The target is a type II toxin-antitoxin system RelE/ParE family toxin from Alphaproteobacteria.

Target sequence: MPHRVIYQPKAEDDLQKIITYIIERSGSAETAYQYVDRIKVFCDSFVTFPRRGTKRDDLRPGLRITNFERRVTIAFTVVNEIIFIARIFYAGRDVDRYFYEPLNDSEHDG

Starting nanobody (VHH), numbered sequentially along the chain: EVQLVESGGGVVQPGGSLRLSCVASRILVSRYIMAWYRQTPGNQRDWLATILVSGRTFYADSVKGRFTVSRDNAKNTVYLQMNSLRPEDTALYYCRDAVGFYWGQGTLVTVSS

Co-folded model of the target and the binder:
């Protein structure tokens, strides 16, 4: 059965931050939207290859991490043929820092 | 489900003005980067204007100074104020959230003498 991709609220916020960053740096909204569209096309490919990337059960049970072009890290899980995009990190940010239980912003799925 | 519904299109003479509305359901426009596009037959959709979550706005050169994007959070609505309309502004106008999850159905603007 085909998988479905769902972006969790933090991942939507992550994408909006990426758009803001690119617009502010480049002055081009079109550049930012095209880049985010490429990220989304990449995530859509997970329906065909849902077990891609590296397992990081140490961070969260069932979590997988993969990269889109060297600058974007995508954290996702696969549950009952649904792919949940949990986070989208830009510019090589340290994924481990965002998934260990911080004092006030916990990575719980929402 | 999330819906974006554009309205306010119509027929207007060159030099006229229209205000388009994009009413959202099940998402808060205050929490999303929102954008306006337009499309003429046989062409791809062209970006026109963006409003960031912060309220900062950005415009395509073809409409800068003539079009203004804004939002009313209490009505969950994004607006496009179009002034000094020209025949080349004739198109189907769409709103979307900037991450591209949701598009409206479009509202037609015709600028003719």
């Amino acid at each position: 059965m085909p998988h479905r991709v769902i972006y969790q609220p933090k991942a939507e916020d992550d994408l909006q931050k990426i758009i803001t960053y690119i617009i502010e740096r480049s002055g081009s909204a079109e550049t930012a939207y095209q880049y985010v569209d490429r990220i989304k096309v990449f995530c859509d490919s997970f329906v065909t290859f849902p077990r891609r990337g590296t397992k990081r059960d140490d961070l969260r049970p069932g979590l997988r991490i993969t990269n889109f072009e060297r600058r974007v890290t995508i954290a996702f899980t696969v549950v009952n043929e649904i792919i949940f995009i949990a986070r989208i990190f830009y510019a090589g940010r340290d994924v481990d820092r965002y998934f260990y239980e911080p004092l006030n912003d916990s990575e719980h799925d929402g | 489900e999330v819906q974006l519904v554009e309205s306010g299109g119509g027929v207007v003479q060159p030099g006229g003005s229209l205000r388009l509305s994009c009413v959202a359901s099940r998402i808060l426009v205050s929490r999303y980067i929102m954008a306006w596009y337009r499309q003429t037959p046989g062409n791809q959709r062209d970006w026109l204007a963006t409003i960031l979550v912060s309220g900062r706005t950005f415009y395509a050169d073809s409409v800068k100074g003539r079009f203004t994007v804004s939002r009313d959070n209490a009505k969950n609505t994004v607006y496009l104020q179009m002034n000094s309309l020209r025949p080349e502004d004739t198109a189907l106008y769409y709103c979307r959230d900037a991450v591209g999850f949701y598009w409206g159905q479009g509202t037609l603007v015709t600028v003719s003498s």

All structures and binding effects described here are computed predictions, not measurements.

The first mutant is I33->F in CDR1, where the isoleucine rests against the target's Q16 and I19 and hydrogen-bonds to Q16 through its backbone. Predicted binding is greatly reduced, and the starting sequence remains the working design. The mutant cannot be placed reliably on the target, which suggests that a rigid ring does not fit the space isoleucine fills.

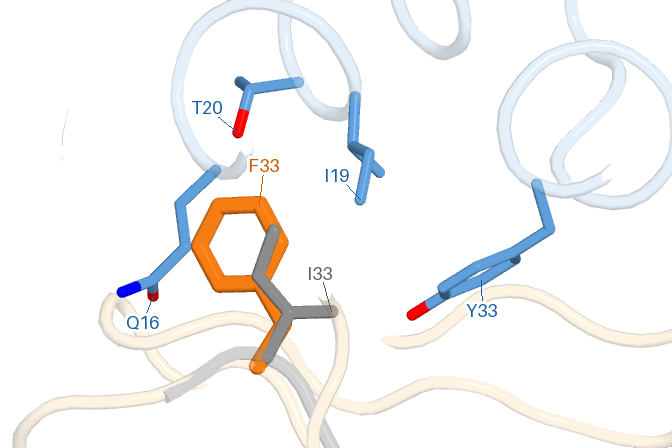
The I33->F site with target Q16, I19, T20 and Y33, showing the old side chain in gray, the new one in orange and target residues in blue. Here and below, any dashes link polar atoms that lie close in one sampled model; the text counts only contacts that most of the models share.

Y32->R/F58->I/V99->T alters all three CDRs. Y32 hydrogen-bonds to the target's E12, F58 lies against target I23, and V99 contacts target L15 and Q16, with a backbone hydrogen bond to target K40. The mutant comes out ahead in the prediction and becomes the working design. R32 forms a salt bridge with E12 and leans on Q16, I58 only grazes target I23 and G27, and T99 keeps the L15 and K40 contacts. Elsewhere, binder F101 reaches L15, binder R56 loses its salt bridge to target E24, and binder R96 is no longer close to the like charge of K40. Better charge pairing may explain the gain, but no single mutation can be credited.

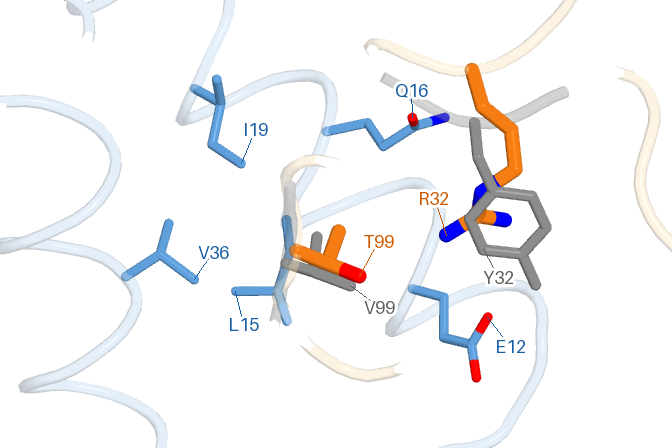
V99->T and Y32->R, with target E12, L15, Q16, I19 and V36.

R32->F replaces the arginine that pairs with target E12 and lies along target Q16. The mutation is predicted to be deleterious, so R32 stays. Phenylalanine still touches Q16 but offers the glutamate neither a charge nor a hydrogen bond, the likely source of the loss.

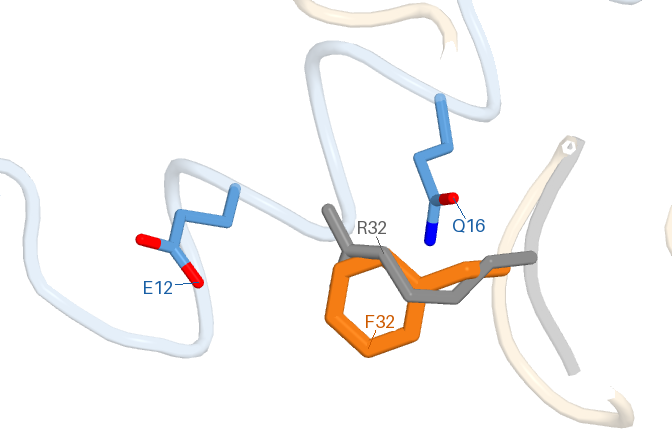
R32->F, with target E12 and Q16.

I33->Y changes the CDR1 residue that contacts target I19 and makes a backbone hydrogen bond to target Q16. This mutant falls far behind in the prediction and is dropped. As with phenylalanine, no dependable binding arrangement emerges. An added hydroxyl evidently does not rescue the ring, and bulk is the probable problem in both cases.

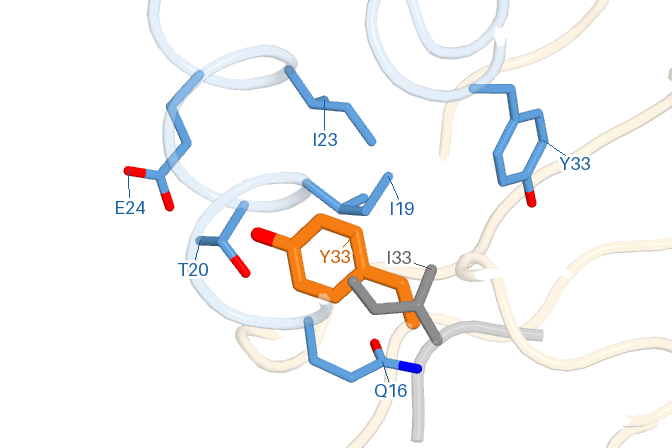
I33->Y, with target Q16, I19, T20, I23, E24 and Y33.

In CDR3, G100->P replaces a glycine in light contact with target K40. Predicted binding is reduced, and the glycine is kept. P100 makes no lasting contact and neighboring T99 loses its backbone hydrogen bond to K40, although binder R96 gains a salt bridge to target D37. Proline's restricted backbone may keep the loop from presenting itself to the lysine.

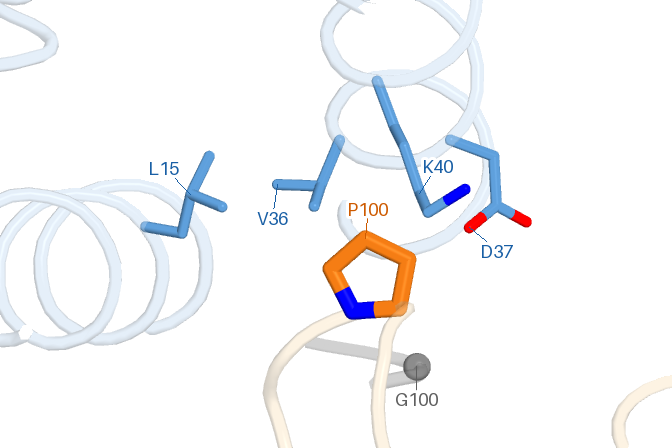
G100->P, with target L15, V36, D37 and K40.

V53->I lengthens a CDR2 side chain that has no consistent contact with the target. It is predicted to be beneficial and joins the working design. I53 just brushes target Q16. The extra carbon may fill a little space at the edge of the interface, though so faint a contact does not fully explain the gain.

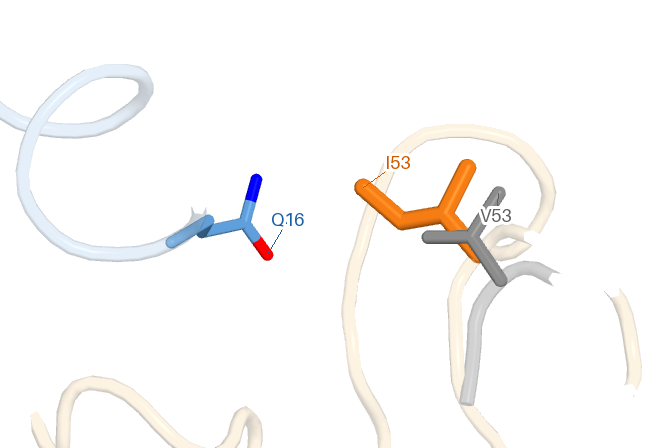
V53->I, with target Q16.

G100->V alters a glycine whose backbone, in the updated working design, hydrogen-bonds to target K40. Predicted binding is sharply reduced, and G100 stays. The valine only skims target E12 and K40. Binder F101 loses its contacts with target Y7 and E12, and binder Y102 loses a hydrogen bond to E12. Together with the proline result, this suggests that the loop needs glycine's flexibility or small size to seat its neighbors.

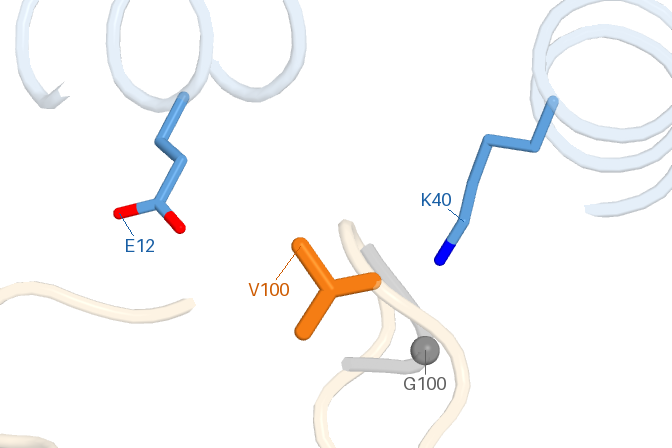
G100->V, with target E12 and K40.

The next mutant is R32->L/R96->G/A98->P. R32 pairs with target E12 and contacts target Q16, while in CDR3 R96 grazes target D37 and A98 sits against target Y33. The combination is predicted to be strongly deleterious and is not kept. It yields no trustworthy model of the complex. Losing the salt bridge, removing a long side chain and constraining the loop could each contribute, and their effects cannot be separated.

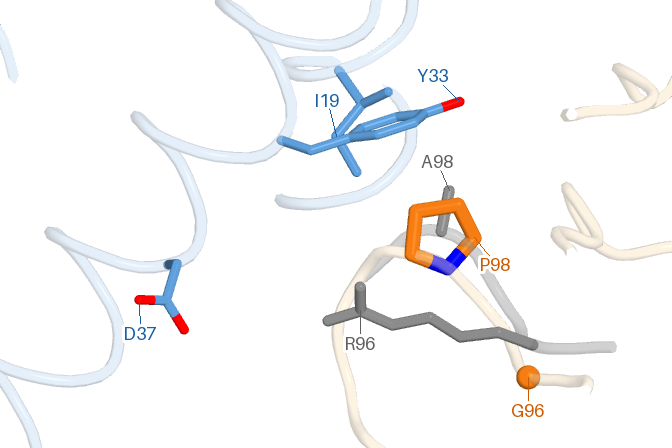
A98->P and R96->G, with target I19, Y33 and D37.

I58->Y puts a ring in place of the CDR2 isoleucine that now rests on target I23. Predicted binding is essentially unchanged, so I58 stays. Tyrosine makes the same I23 contact, while binder Y102 loses its hydrogen bond to target E12. This patch seems to accept either an aliphatic or an aromatic partner.

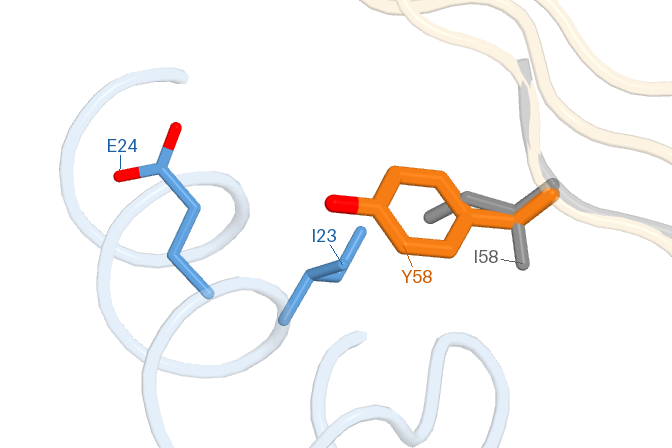
I58->Y, with target I23 and E24.

T99->V restores the starting residue in place of a threonine that touches target L15 and bonds through its backbone to target K40. The reversion is predicted to be neutral, and T99 remains. Valine keeps both contacts and adds target Q16, while the bond from binder Y102 to target E12 again disappears. The two side chains have similar shapes, and the threonine hydroxyl appears to matter little.

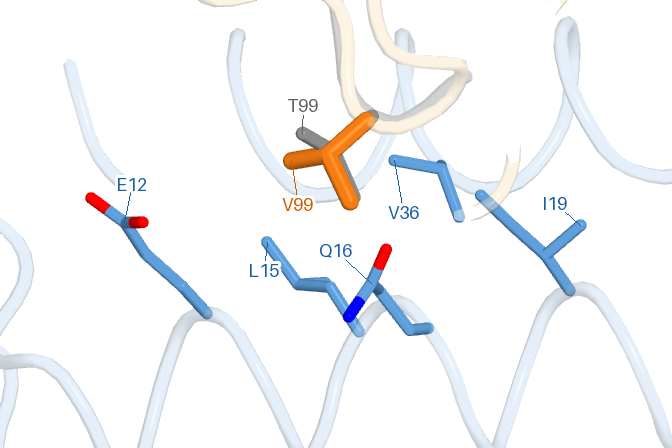
T99->V, with target E12, L15, Q16, I19 and V36.

A98->G removes the CDR3 methyl group that sits against target Y33. Predicted binding is improved, and G98 is carried forward. The glycine only lightly touches target I19 and Y33, but binder R96 now lies against Y33 and binder Y102 against target E12, while T99 loses contact with target L15. A smaller, more flexible residue probably lets the loop settle differently, with its larger side chains meeting the target.

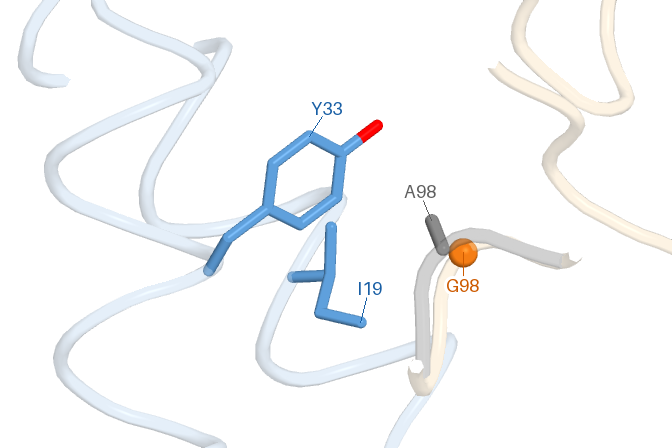
A98->G, with target I19 and Y33.

R31->L changes a CDR1 residue that holds target Q16 by a backbone hydrogen bond. The mutant comes out about level in the prediction, and R31 is retained. Leucine makes the same bond, as expected for a contact that does not use the side chain.

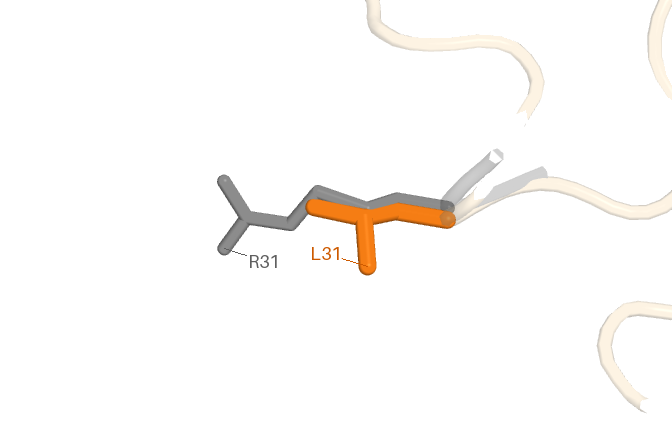
R31->L, with no target residue near enough to be drawn.

R96->I replaces the arginine now lying against target Y33. The mutation is predicted to be highly deleterious, so the working design keeps R96. Isoleucine makes no stable contact with the target, and a new contact between binder T99 and target Q16 does not compensate. Arginine's reach, and perhaps the attraction of its flat, charged tip to an aromatic ring, likely suit Y33 better than a short branched chain.

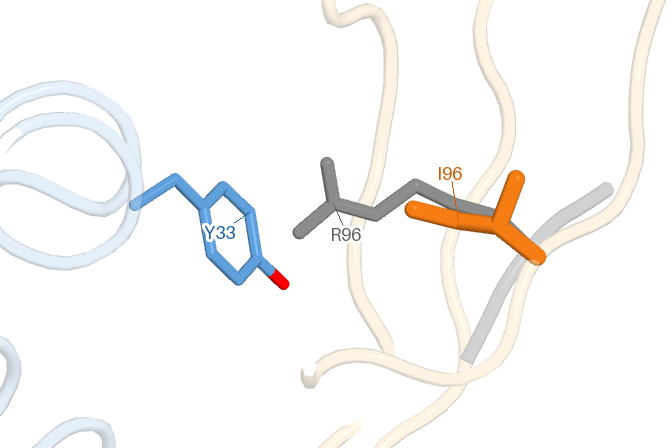
R96->I, with target Y33.

G98->T adds a branched side chain where glycine just meets target I19 and Y33. It comes out far behind in the prediction, and G98 stays. T98 presses on Y33, while binder R96 leaves that ring for a salt bridge with target D37. Binder T50 gains contact with Y33 and T99 with target L15, but T99 loses its backbone bond to target K40 and framework W47 loses target E30. With glycine ahead of alanine and far ahead of threonine, bulk here probably pushes the loop out of its preferred position.

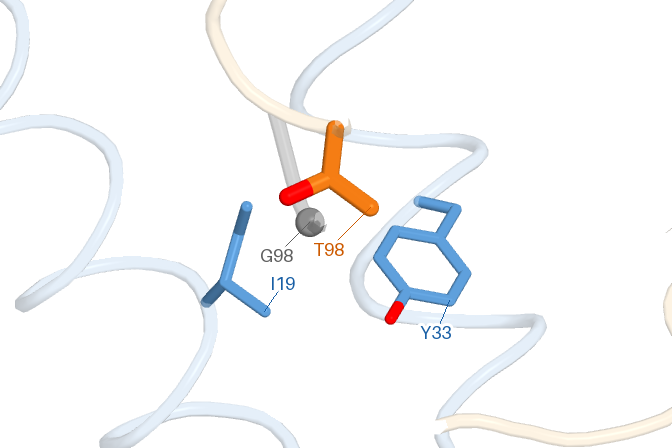
G98->T, with target I19 and Y33.

R31->L/R32->Q/T99->L changes the residues that make, respectively, a backbone bond to target Q16, the salt bridge to target E12 and a backbone bond to target K40. Predicted binding is reduced, and none of the three is adopted. Both backbone bonds survive, L99 contacts target E12, L15 and Q16, and binder I53 moves against Q16. However, Q32 only grazes Q16, binder F101 loses E12 and L15, and binder Y102 loses its bond to E12. Since R31->L alone is neutral in the prediction, the lost salt bridge, crowding of F101 by L99, or both may be responsible.

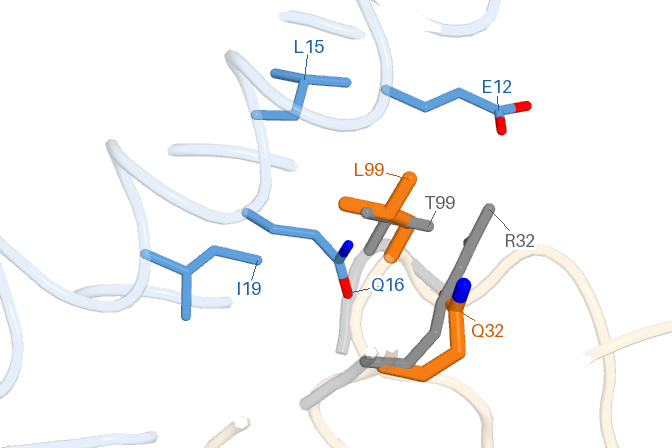
T99->L and R32->Q, with target E12, L15, Q16 and I19.

S54->N alters a CDR2 serine with no persistent target contact. Predicted binding shows no real change, and S54 stays. Asparagine also makes no lasting contact, so the position probably lies outside the interface.

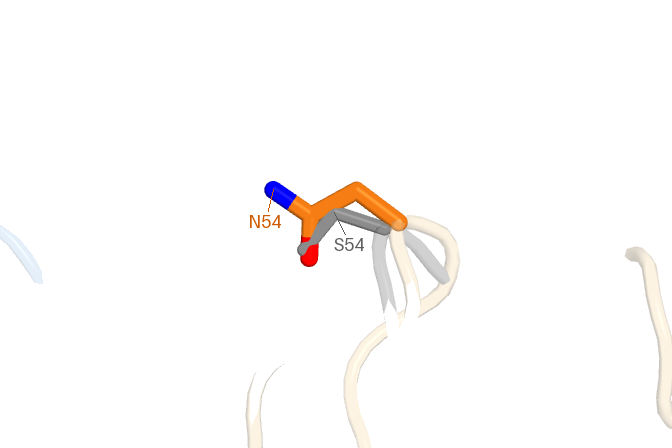
S54->N, with no target residue near enough to be drawn.

The best design overall carries Y32->R/V53->I/F58->I/A98->G/V99->T. It comes out far ahead of the starting nanobody in the prediction, and its interface is modelled with confidence.

Final sequence: EVQLVESGGGVVQPGGSLRLSCVASRILVSRRIMAWYRQTPGNQRDWLATILISGRTIYADSVKGRFTVSRDNAKNTVYLQMNSLRPEDTALYYCRDGTGFYWGQGTLVTVSS

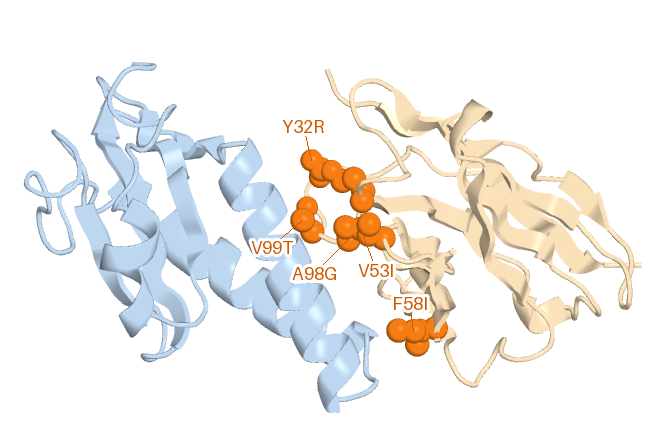
The whole final complex, with the target in pale blue, the binder in pale orange and side chains that differ from the start as orange spheres.

The predictions favor a binder that covers the target's helical surface from E12 to K40. In CDR1, they favor arginine at 32 to pair with target E12, and isoleucine at 33 against target Q16 and I19. Position 31 binds Q16 through its backbone and accepts arginine or leucine. In CDR2, L52 and I58 cover target I23, with tyrosine equally acceptable at 58, and isoleucine is preferred to valine at 53. Target Y33 is met by binder W47, a hydrogen bond from T50 and the long side chain of R96.

In CDR3, the predictions favor glycine at 98 and 100, flanking a threonine or valine at 99 whose backbone bonds to target K40. This appears to position binder F101 against target Y7, E12, L15 and K40, and binder Y102 against E12. They disfavor aromatic rings at binder position 33, losing the charge at 32, isoleucine at 96, threonine at 98, and proline or valine at 100.